A nanobody against a bacterial DUF1667 domain-containing protein

The binder, a 118-residue nanobody, starts out covering two patches of a bacterial DUF1667 domain-containing protein: a loop bearing leucine, tyrosine and proline, and a short, greasy helix with the stretch that follows it. Every structure and outcome here is a computer prediction, not a measurement.

Target sequence: MTTPTNITCTCCPLGCDLKIDQSGNEFIVTGNKCPRGKKYAIEEMTAPKRVITSTVKVIGGLYPVIPVKTSQPIPKEKIFTIMRILASVEIVAPIHIGAVIMKDIAGTGADIVATKKILTFLSILSKNTSST

Starting nanobody: QVQLQESGGGLVQAGGSLRLSCAASGTSSRFLVAGWYRQAPGKEREFVATIYLGGKTNYADSVKGRFTISRDNAKNTVYLQMNSLKPEDTAVYYCAVVLEDEPEYGYWGQGTQVTVSS

The predicted pose of the binder on its target:
Amino acid sequence: MTTPTNITCTCCPLGCDLKIDQSGNEFIVTGNKCPRGKKYAIEEMTAPKRVITSTVKVIGGLYPVIPVKTSQPIPKEKIFTIMRILASVEIVAPIHIGAVIMKDIAGTGADIVATKKILTFLSILSKNTSST
Amino acid sequence: QVQLQESGGGLVQAGGSLRLSCAASGTSSRFLVAGWYRQAPGKEREFVATIYLGGKTNYADSVKGRFTISRDNAKNTVYLQMNSLKPEDTAVYYCAVVLEDEPEYGYWGQGTQVTVSS
Repeated sequence: MTTPTNITCTCCPLGCDLKIDQSGNEFIVTGNKCPRGKKYAIEEMTAPKRVITSTVKVIGGLYPVIPVKTSQPIPKEKIFTIMRILASVEIVAPIHIGAVIMKDIAGTGADIVATKKILTFLSILSKNTSST
Repeated sequence: QVQLQESGGGLVQAGGSLRLSCAASGTSSRFLVAGWYRQAPGKEREFVATIYLGGKTNYADSVKGRFTISRDNAKNTVYLQMNSLKPEDTAVYYCAVVLEDEPEYGYWGQGTQVTVSS
């Protein structure tokens, strides 16, 4: 018999306090007021996933780094692996919102995508060429 | 009105050194990014070095280890120390900046000639 786990359901504004007991290979969920609370609790106990955000180095841009995120939730145990991979990545400006920086990061099926636009330093300078 | 004043160019023997300066006037804003570009006769203007507000620098491969970019925020000035100069470094050198408070606009200097004789 394992110690019960308590979590707060985030499926609706009610914020049910869920109690999760493990009996053998089954999870027994109580405290939910709808079926979504039970489903949420089981998923959290068996396969927790998260969208992560980070930064990646940019070459030739107006800024030296760009914010990125995973295109979908990834397993929590993959987070440190993904962060280590991203620390070594360099990309060349310009970069558009939603640009795919890396596909299928760490075998998760998620892509790394840019969440901001970064223009090249040179392109900003070219807009002011009228000063001859 | 923002203006950039370049100085430090000239004629130098191969293996020599020059220090370029680029000072901004007409603004109290810091440089978000500043850099140097160069253009030899008949060639496109090419990247040399950049320095960001946070101190990060980037260099063209052709100048790594020989050129050093630096900045003095109190003087609103960016510098390019050029060592071990080669005839291939002969060009007009242009300062370029984007100001922290105006990231949608950039400014070019007028250029300073660097000539490296063999």

Numbering runs sequentially along each chain, not by an antibody scheme. The target's loop spans G61 to P64, and its helix carries F121 and L122. Each candidate is made from, and compared with, the best design so far, called the template.

We begin with Y to R at position 52, in CDR2, and Y to G at position 107, in CDR3. Y52 hydrogen-bonds to the backbone of target G61 and rests against L62, Y63 and P64, while Y107 only grazes target L125 and N128. Is this pair predicted to harm or help the complex?

Result: Harm, and severely. No reliable pose emerges. Arginine probably suits the uncharged loop poorly, though the glycine may contribute too.

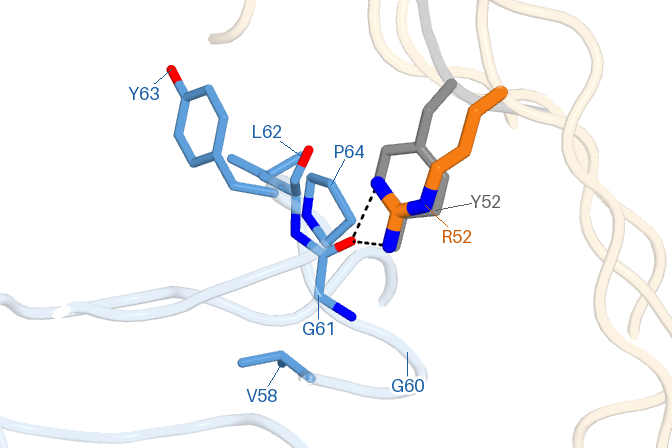
Y to R at position 52 beside target G61 to P64, with the old side chain gray, the new one orange and target residues blue. Each close-up shows one of several predicted models, with close polar atoms joined by dashes; the text goes by what most predictions agree on, which may be fewer bonds.

Take T to I at position 50, in CDR2, where the threonine lies against target F121. How does predicted binding shift, if at all?

Result: It hardly shifts, and the template stays. Isoleucine meets the same ring, and its greasier side chain brings no evident gain here.

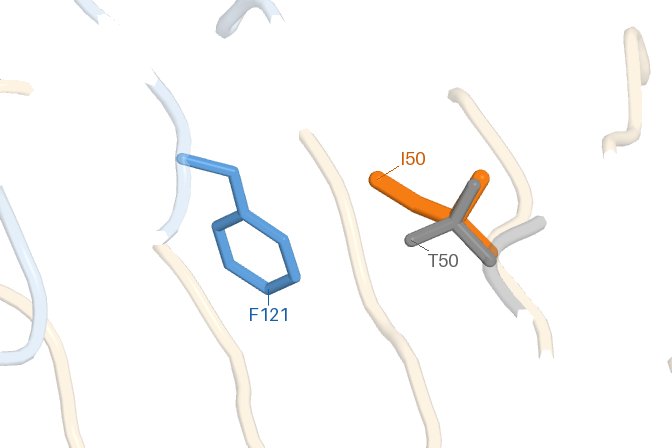
T to I at position 50, with target F121.

Now consider Y to I at position 52 with E to D at position 104, in CDR3. Y52 holds the target loop, and E104 brushes target I124 and K127. Is this candidate expected to bind less well than the template?

Result: Yes, far less well, with no trustworthy pose. Isoleucine has neither tyrosine's flat ring nor its hydroxyl, a likely cause, although the two edits are not separated.

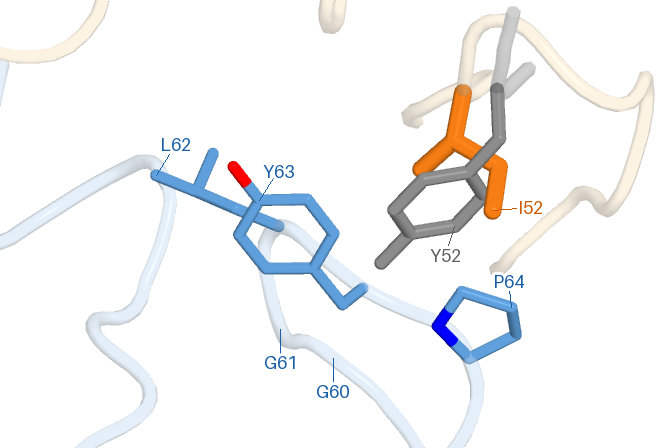
Y to I at position 52, with target G60 to P64.

In CDR1, L32 leans on target Y63. Does L to F at position 32 help or hurt the modelled complex?

Result: It hurts, and the template stands. The binder has no convincing placement, so contacts cannot explain the loss. The larger ring may fit poorly in this particular setting.

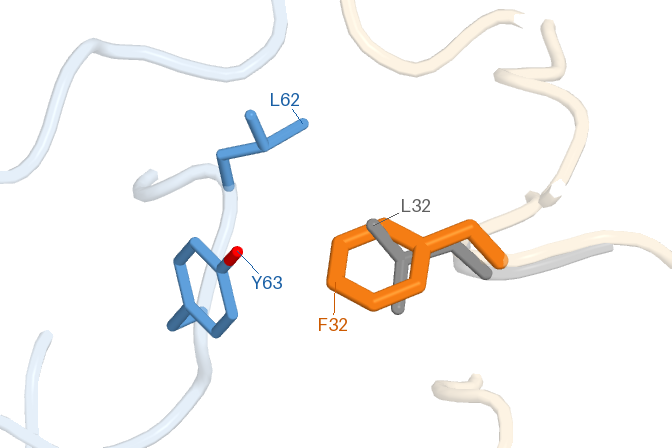
L to F at position 32, with target L62 and Y63.

V98, in CDR3, touches both patches, at target L62, F121 and I124. Which way does V to L at position 98 move predicted binding?

Result: Sharply downward, leaving no dependable pose. Leucine is also hydrophobic, so its greater length and different branching are the likely trouble.

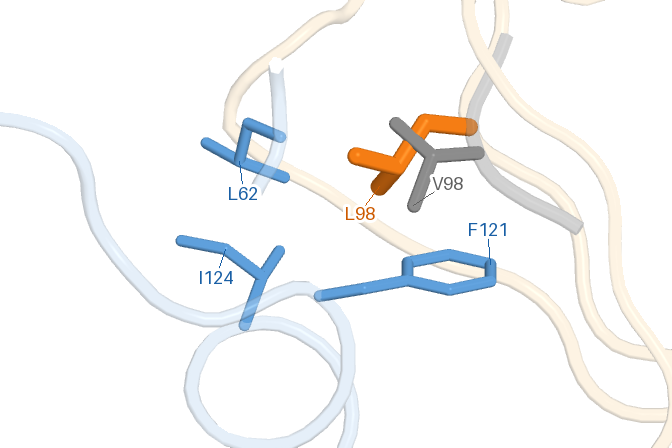
V to L at position 98, with target L62, F121 and I124.

Next come V to A at position 33, in CDR1, and Y to V at position 105, in CDR3. V33 contacts target F121, and Y105 skims target I124 and N128. Is predicted binding weaker than the template's?

Result: No, it is stronger, and this candidate becomes the template. The pose shifts, with A33 still on target F121 and V105 against target K127. Binder F47 and Y52 gain contacts with target G60 and G61 respectively, and binder N58 hydrogen-bonds to the backbone of target V58. Binder T50 leaves target F121, A96 leaves L125, and G106 loses its bond to N128. Smaller side chains may let the binder settle differently, but neither edit can be credited alone.

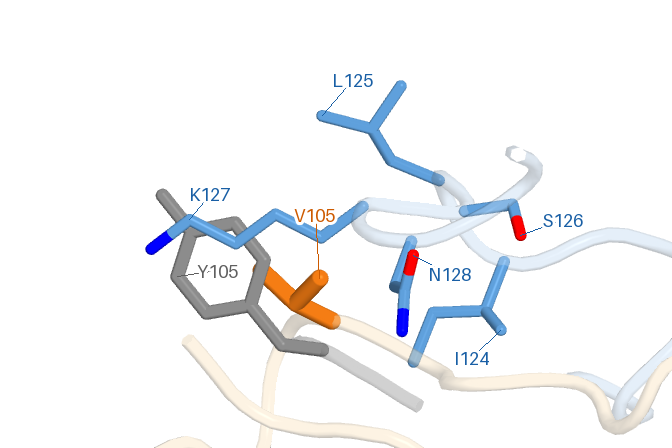
Y to V at position 105, with target I124 to N128.

In this pose, Y52 lies along target G61 through P64 and keeps its hydrogen bond. Is Y to D at position 52 harmful or helpful in the prediction?

Result: Very harmful, with no credible pose. This edit stands alone, so position 52 clearly matters. A short, charged aspartate presumably cannot replace a broad ring against this loop.

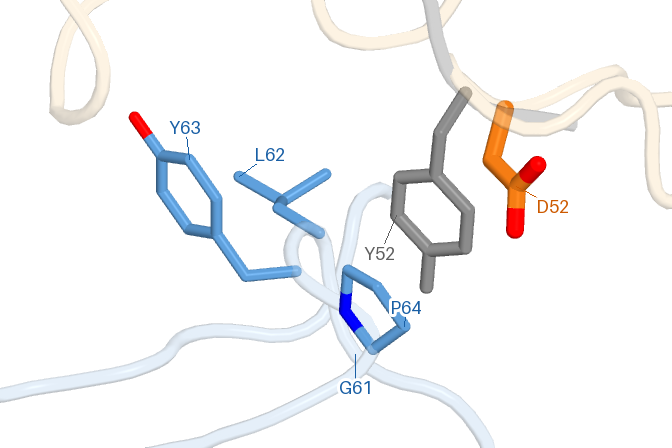
Y to D at position 52, with target G61 to P64.

Within CDR3, try A to Y at position 96 and E to W at position 104. A96 now sits against target F121, while E104 has only glancing contact with target I124 and L125. What happens to computed binding?

Result: It falls steeply, and the pose becomes uncertain. Two large rings may crowd the interface, though either could be responsible.

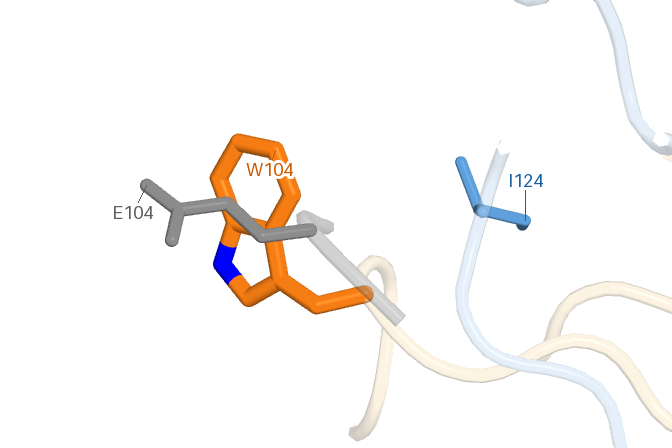
E to W at position 104, with target I124.

Suppose we make Y to F at position 52 and E to Y at position 104, changing the same loop-binding tyrosine and peripheral glutamate. Should we expect poorer binding than the template's?

Result: Yes, much poorer, without a reliable pose. Phenylalanine keeps the ring but lacks the hydroxyl, hinting that the hydrogen bond to target G61 matters. Yet every candidate that replaces E104 has also fared badly, so the cause stays open.

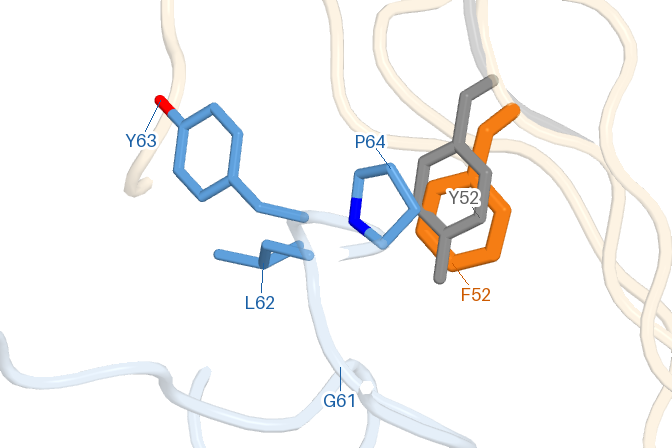
Y to F at position 52, with target G61 to P64.

G106, in CDR3, forms backbone-to-backbone hydrogen bonds with target L125 and K127. Does G to A at position 106 harm or help the predicted complex?

Result: It helps, and A106 is carried forward. The backbone bonds remain, and the new methyl group meets target F121 and I124. Binder T50 returns to F121, while framework W108 gains packing and a hydrogen bond with target S126. The methyl probably fills a small hydrophobic gap and may steady the backbone.

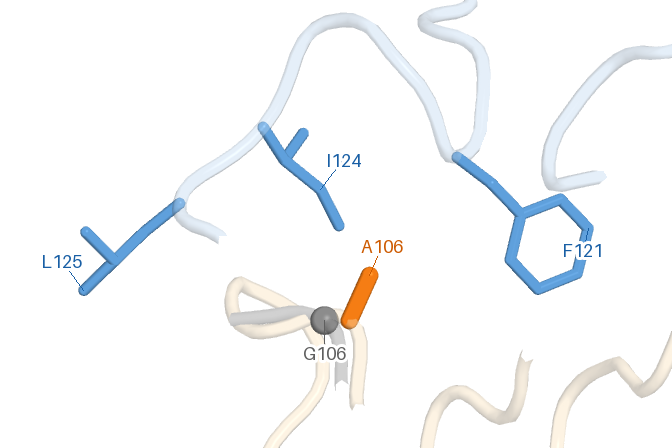
G to A at position 106, with target F121, I124 and L125.

Staying in CDR3, take E to D at position 102 and A to V at position 106. E102 forms a salt bridge with target K127, and A106 nestles against target F121 and I124. How does modelled binding respond?

Result: It shifts downward, so the template is unchanged. D102 keeps the salt bridge, and V106 keeps alanine's contacts while adding target S126. However, binder L32 loses target Y63, and W108 loses its packing on S126 and a backbone bond with K127. Valine may wedge the surfaces apart, though the shorter acid could also pull them out of line.

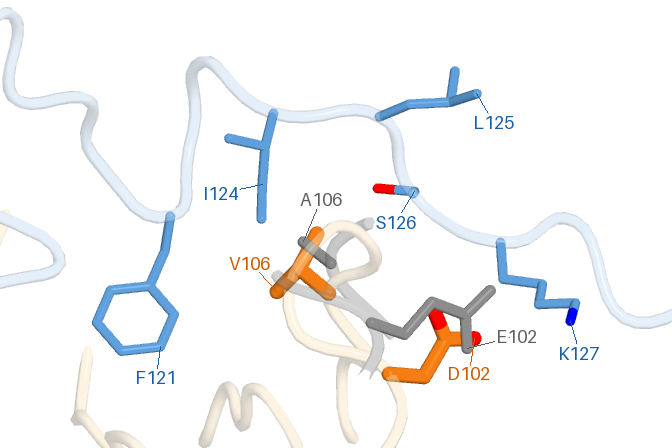
A to V at position 106 and E to D at position 102, with target F121 and I124 to K127.

In CDR2, consider Y to I at position 52 with K to G at position 56. Y52 spans the target loop, and K56 rests on its P64. Is this candidate predicted to bind less well than the template?

Result: Yes, by a wide margin, and no pose is convincing. Both edits remove material facing the loop, and losing Y52 fits the earlier pattern. The lysine's share is unknown.

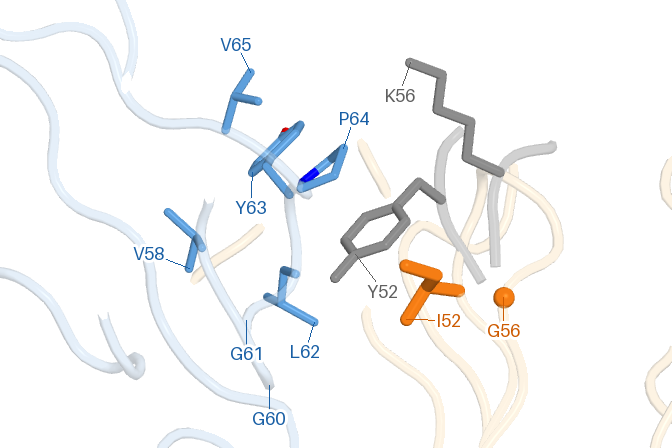
Y to I at position 52 and K to G at position 56, with target V58 and G60 to V65.

Now take A to N at position 96 and P to A at position 103, both in CDR3. A96 contacts target F121, and P103 just reaches target I124. Are they computed to be harmful or helpful?

Result: Harmful, and both are set aside. N96 still meets target F121, but binder A106 no longer does, and A103 makes no lasting contact. A larger, polar residue may disturb packing around the ring, or removing proline may loosen CDR3.

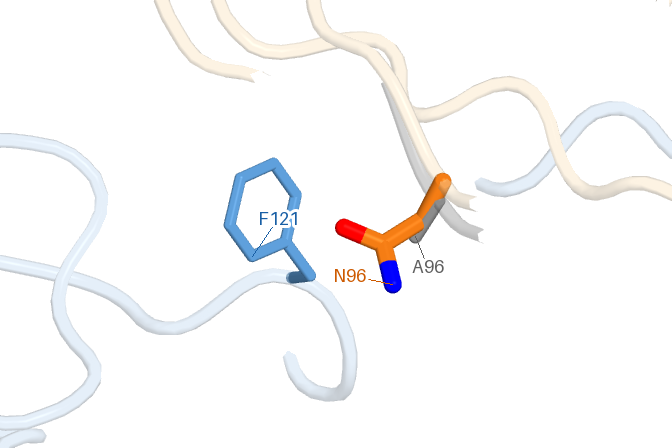
A to N at position 96, with target F121.

Another candidate pairs A to Y at position 96 with V to S at position 105. A96 lies against target F121 and V105 against target K127. Where does predicted binding go?

Result: Downward, so the template holds. Both new residues keep those partners, but binder A106 again loses target F121, and Y52 loses packing on target G61 and L62. Crowding at position 96 would fit all the candidates that enlarge it, although each carries a second edit.

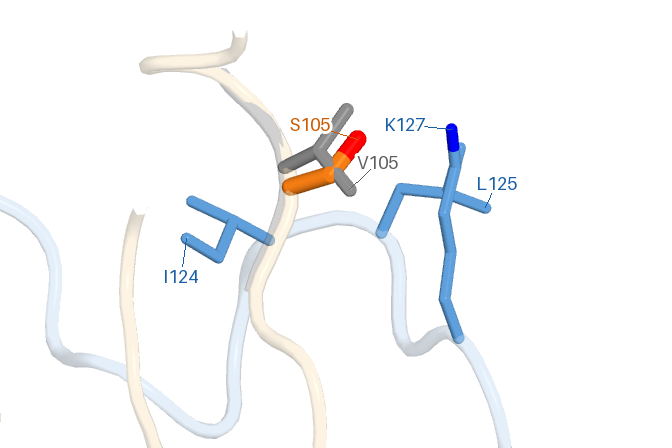
V to S at position 105, with target I124, L125 and K127.

Combine L to F at position 32 with T to I at position 50. L32 touches target Y63, and T50 touches target F121. Is binding expected to be weaker than the template's?

Result: No, it is stronger, and this candidate becomes the template. F32 and I50 keep the same partners, while binder A33 loses target F121 and Y52 loses its packing on target G61, though not its hydrogen bond. Singly, in the starting design, these edits were unfavorable and neutral. The shifted pose may accommodate them better, or they may work together. The contacts do not settle it.

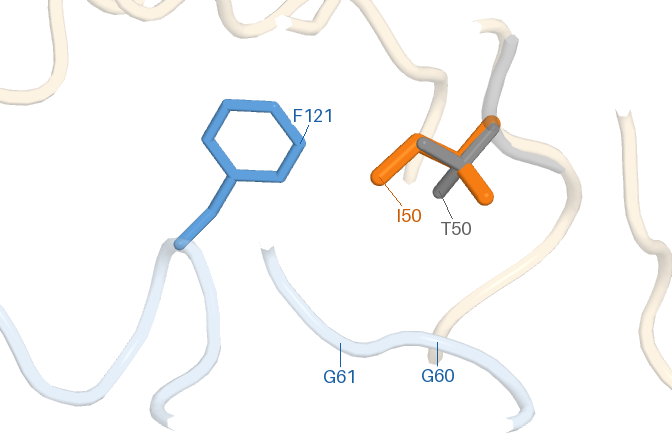
T to I at position 50, with target G60, G61 and F121.

That candidate is the best overall, predicted to bind far better than the start and with a confident interface. It carries F32, A33, I50, V105 and A106.

Final nanobody: QVQLQESGGGLVQAGGSLRLSCAASGTSSRFFAAGWYRQAPGKEREFVAIIYLGGKTNYADSVKGRFTISRDNAKNTVYLQMNSLKPEDTAVYYCAVVLEDEPEVAYWGQGTQVTVSS

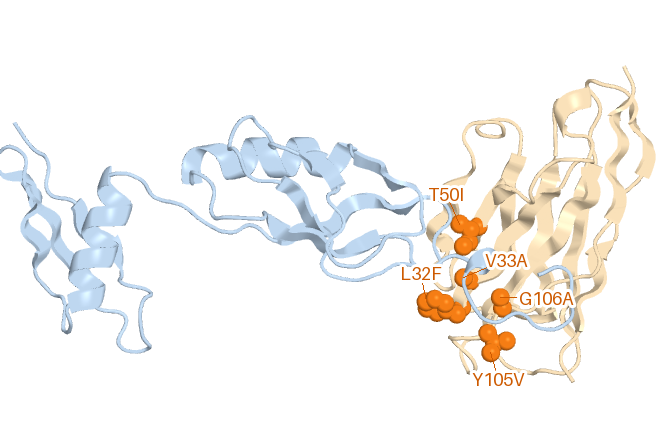
The whole final complex, with the target pale blue, the binder pale orange and side chains that differ from the start as orange spheres.

What, then, does this target want? At its loop, the predictions favor tyrosine at binder position 52, offering a ring and a hydrogen bond, flanked by F32 on target Y63 and K56 on target P64. Nearby, binder F47 packs against target I59 and G60, binder N58 bonds to the target backbone, and binder K64 pairs with target E90.

Around target F121, they favor a close-fitting hydrophobic cluster: Y37, I50 and W108, with small side chains at A96, V98 and A106. Beyond the helix, they favor backbone bonds from binder positions 106 and 108, with V105 and Y107 against target K127. They disfavor replacing Y52 or lengthening V98 and, less certainly, enlarging A96 or A106 or changing E104. An edit that is predicted to disappoint in one template may still belong in a better combination later.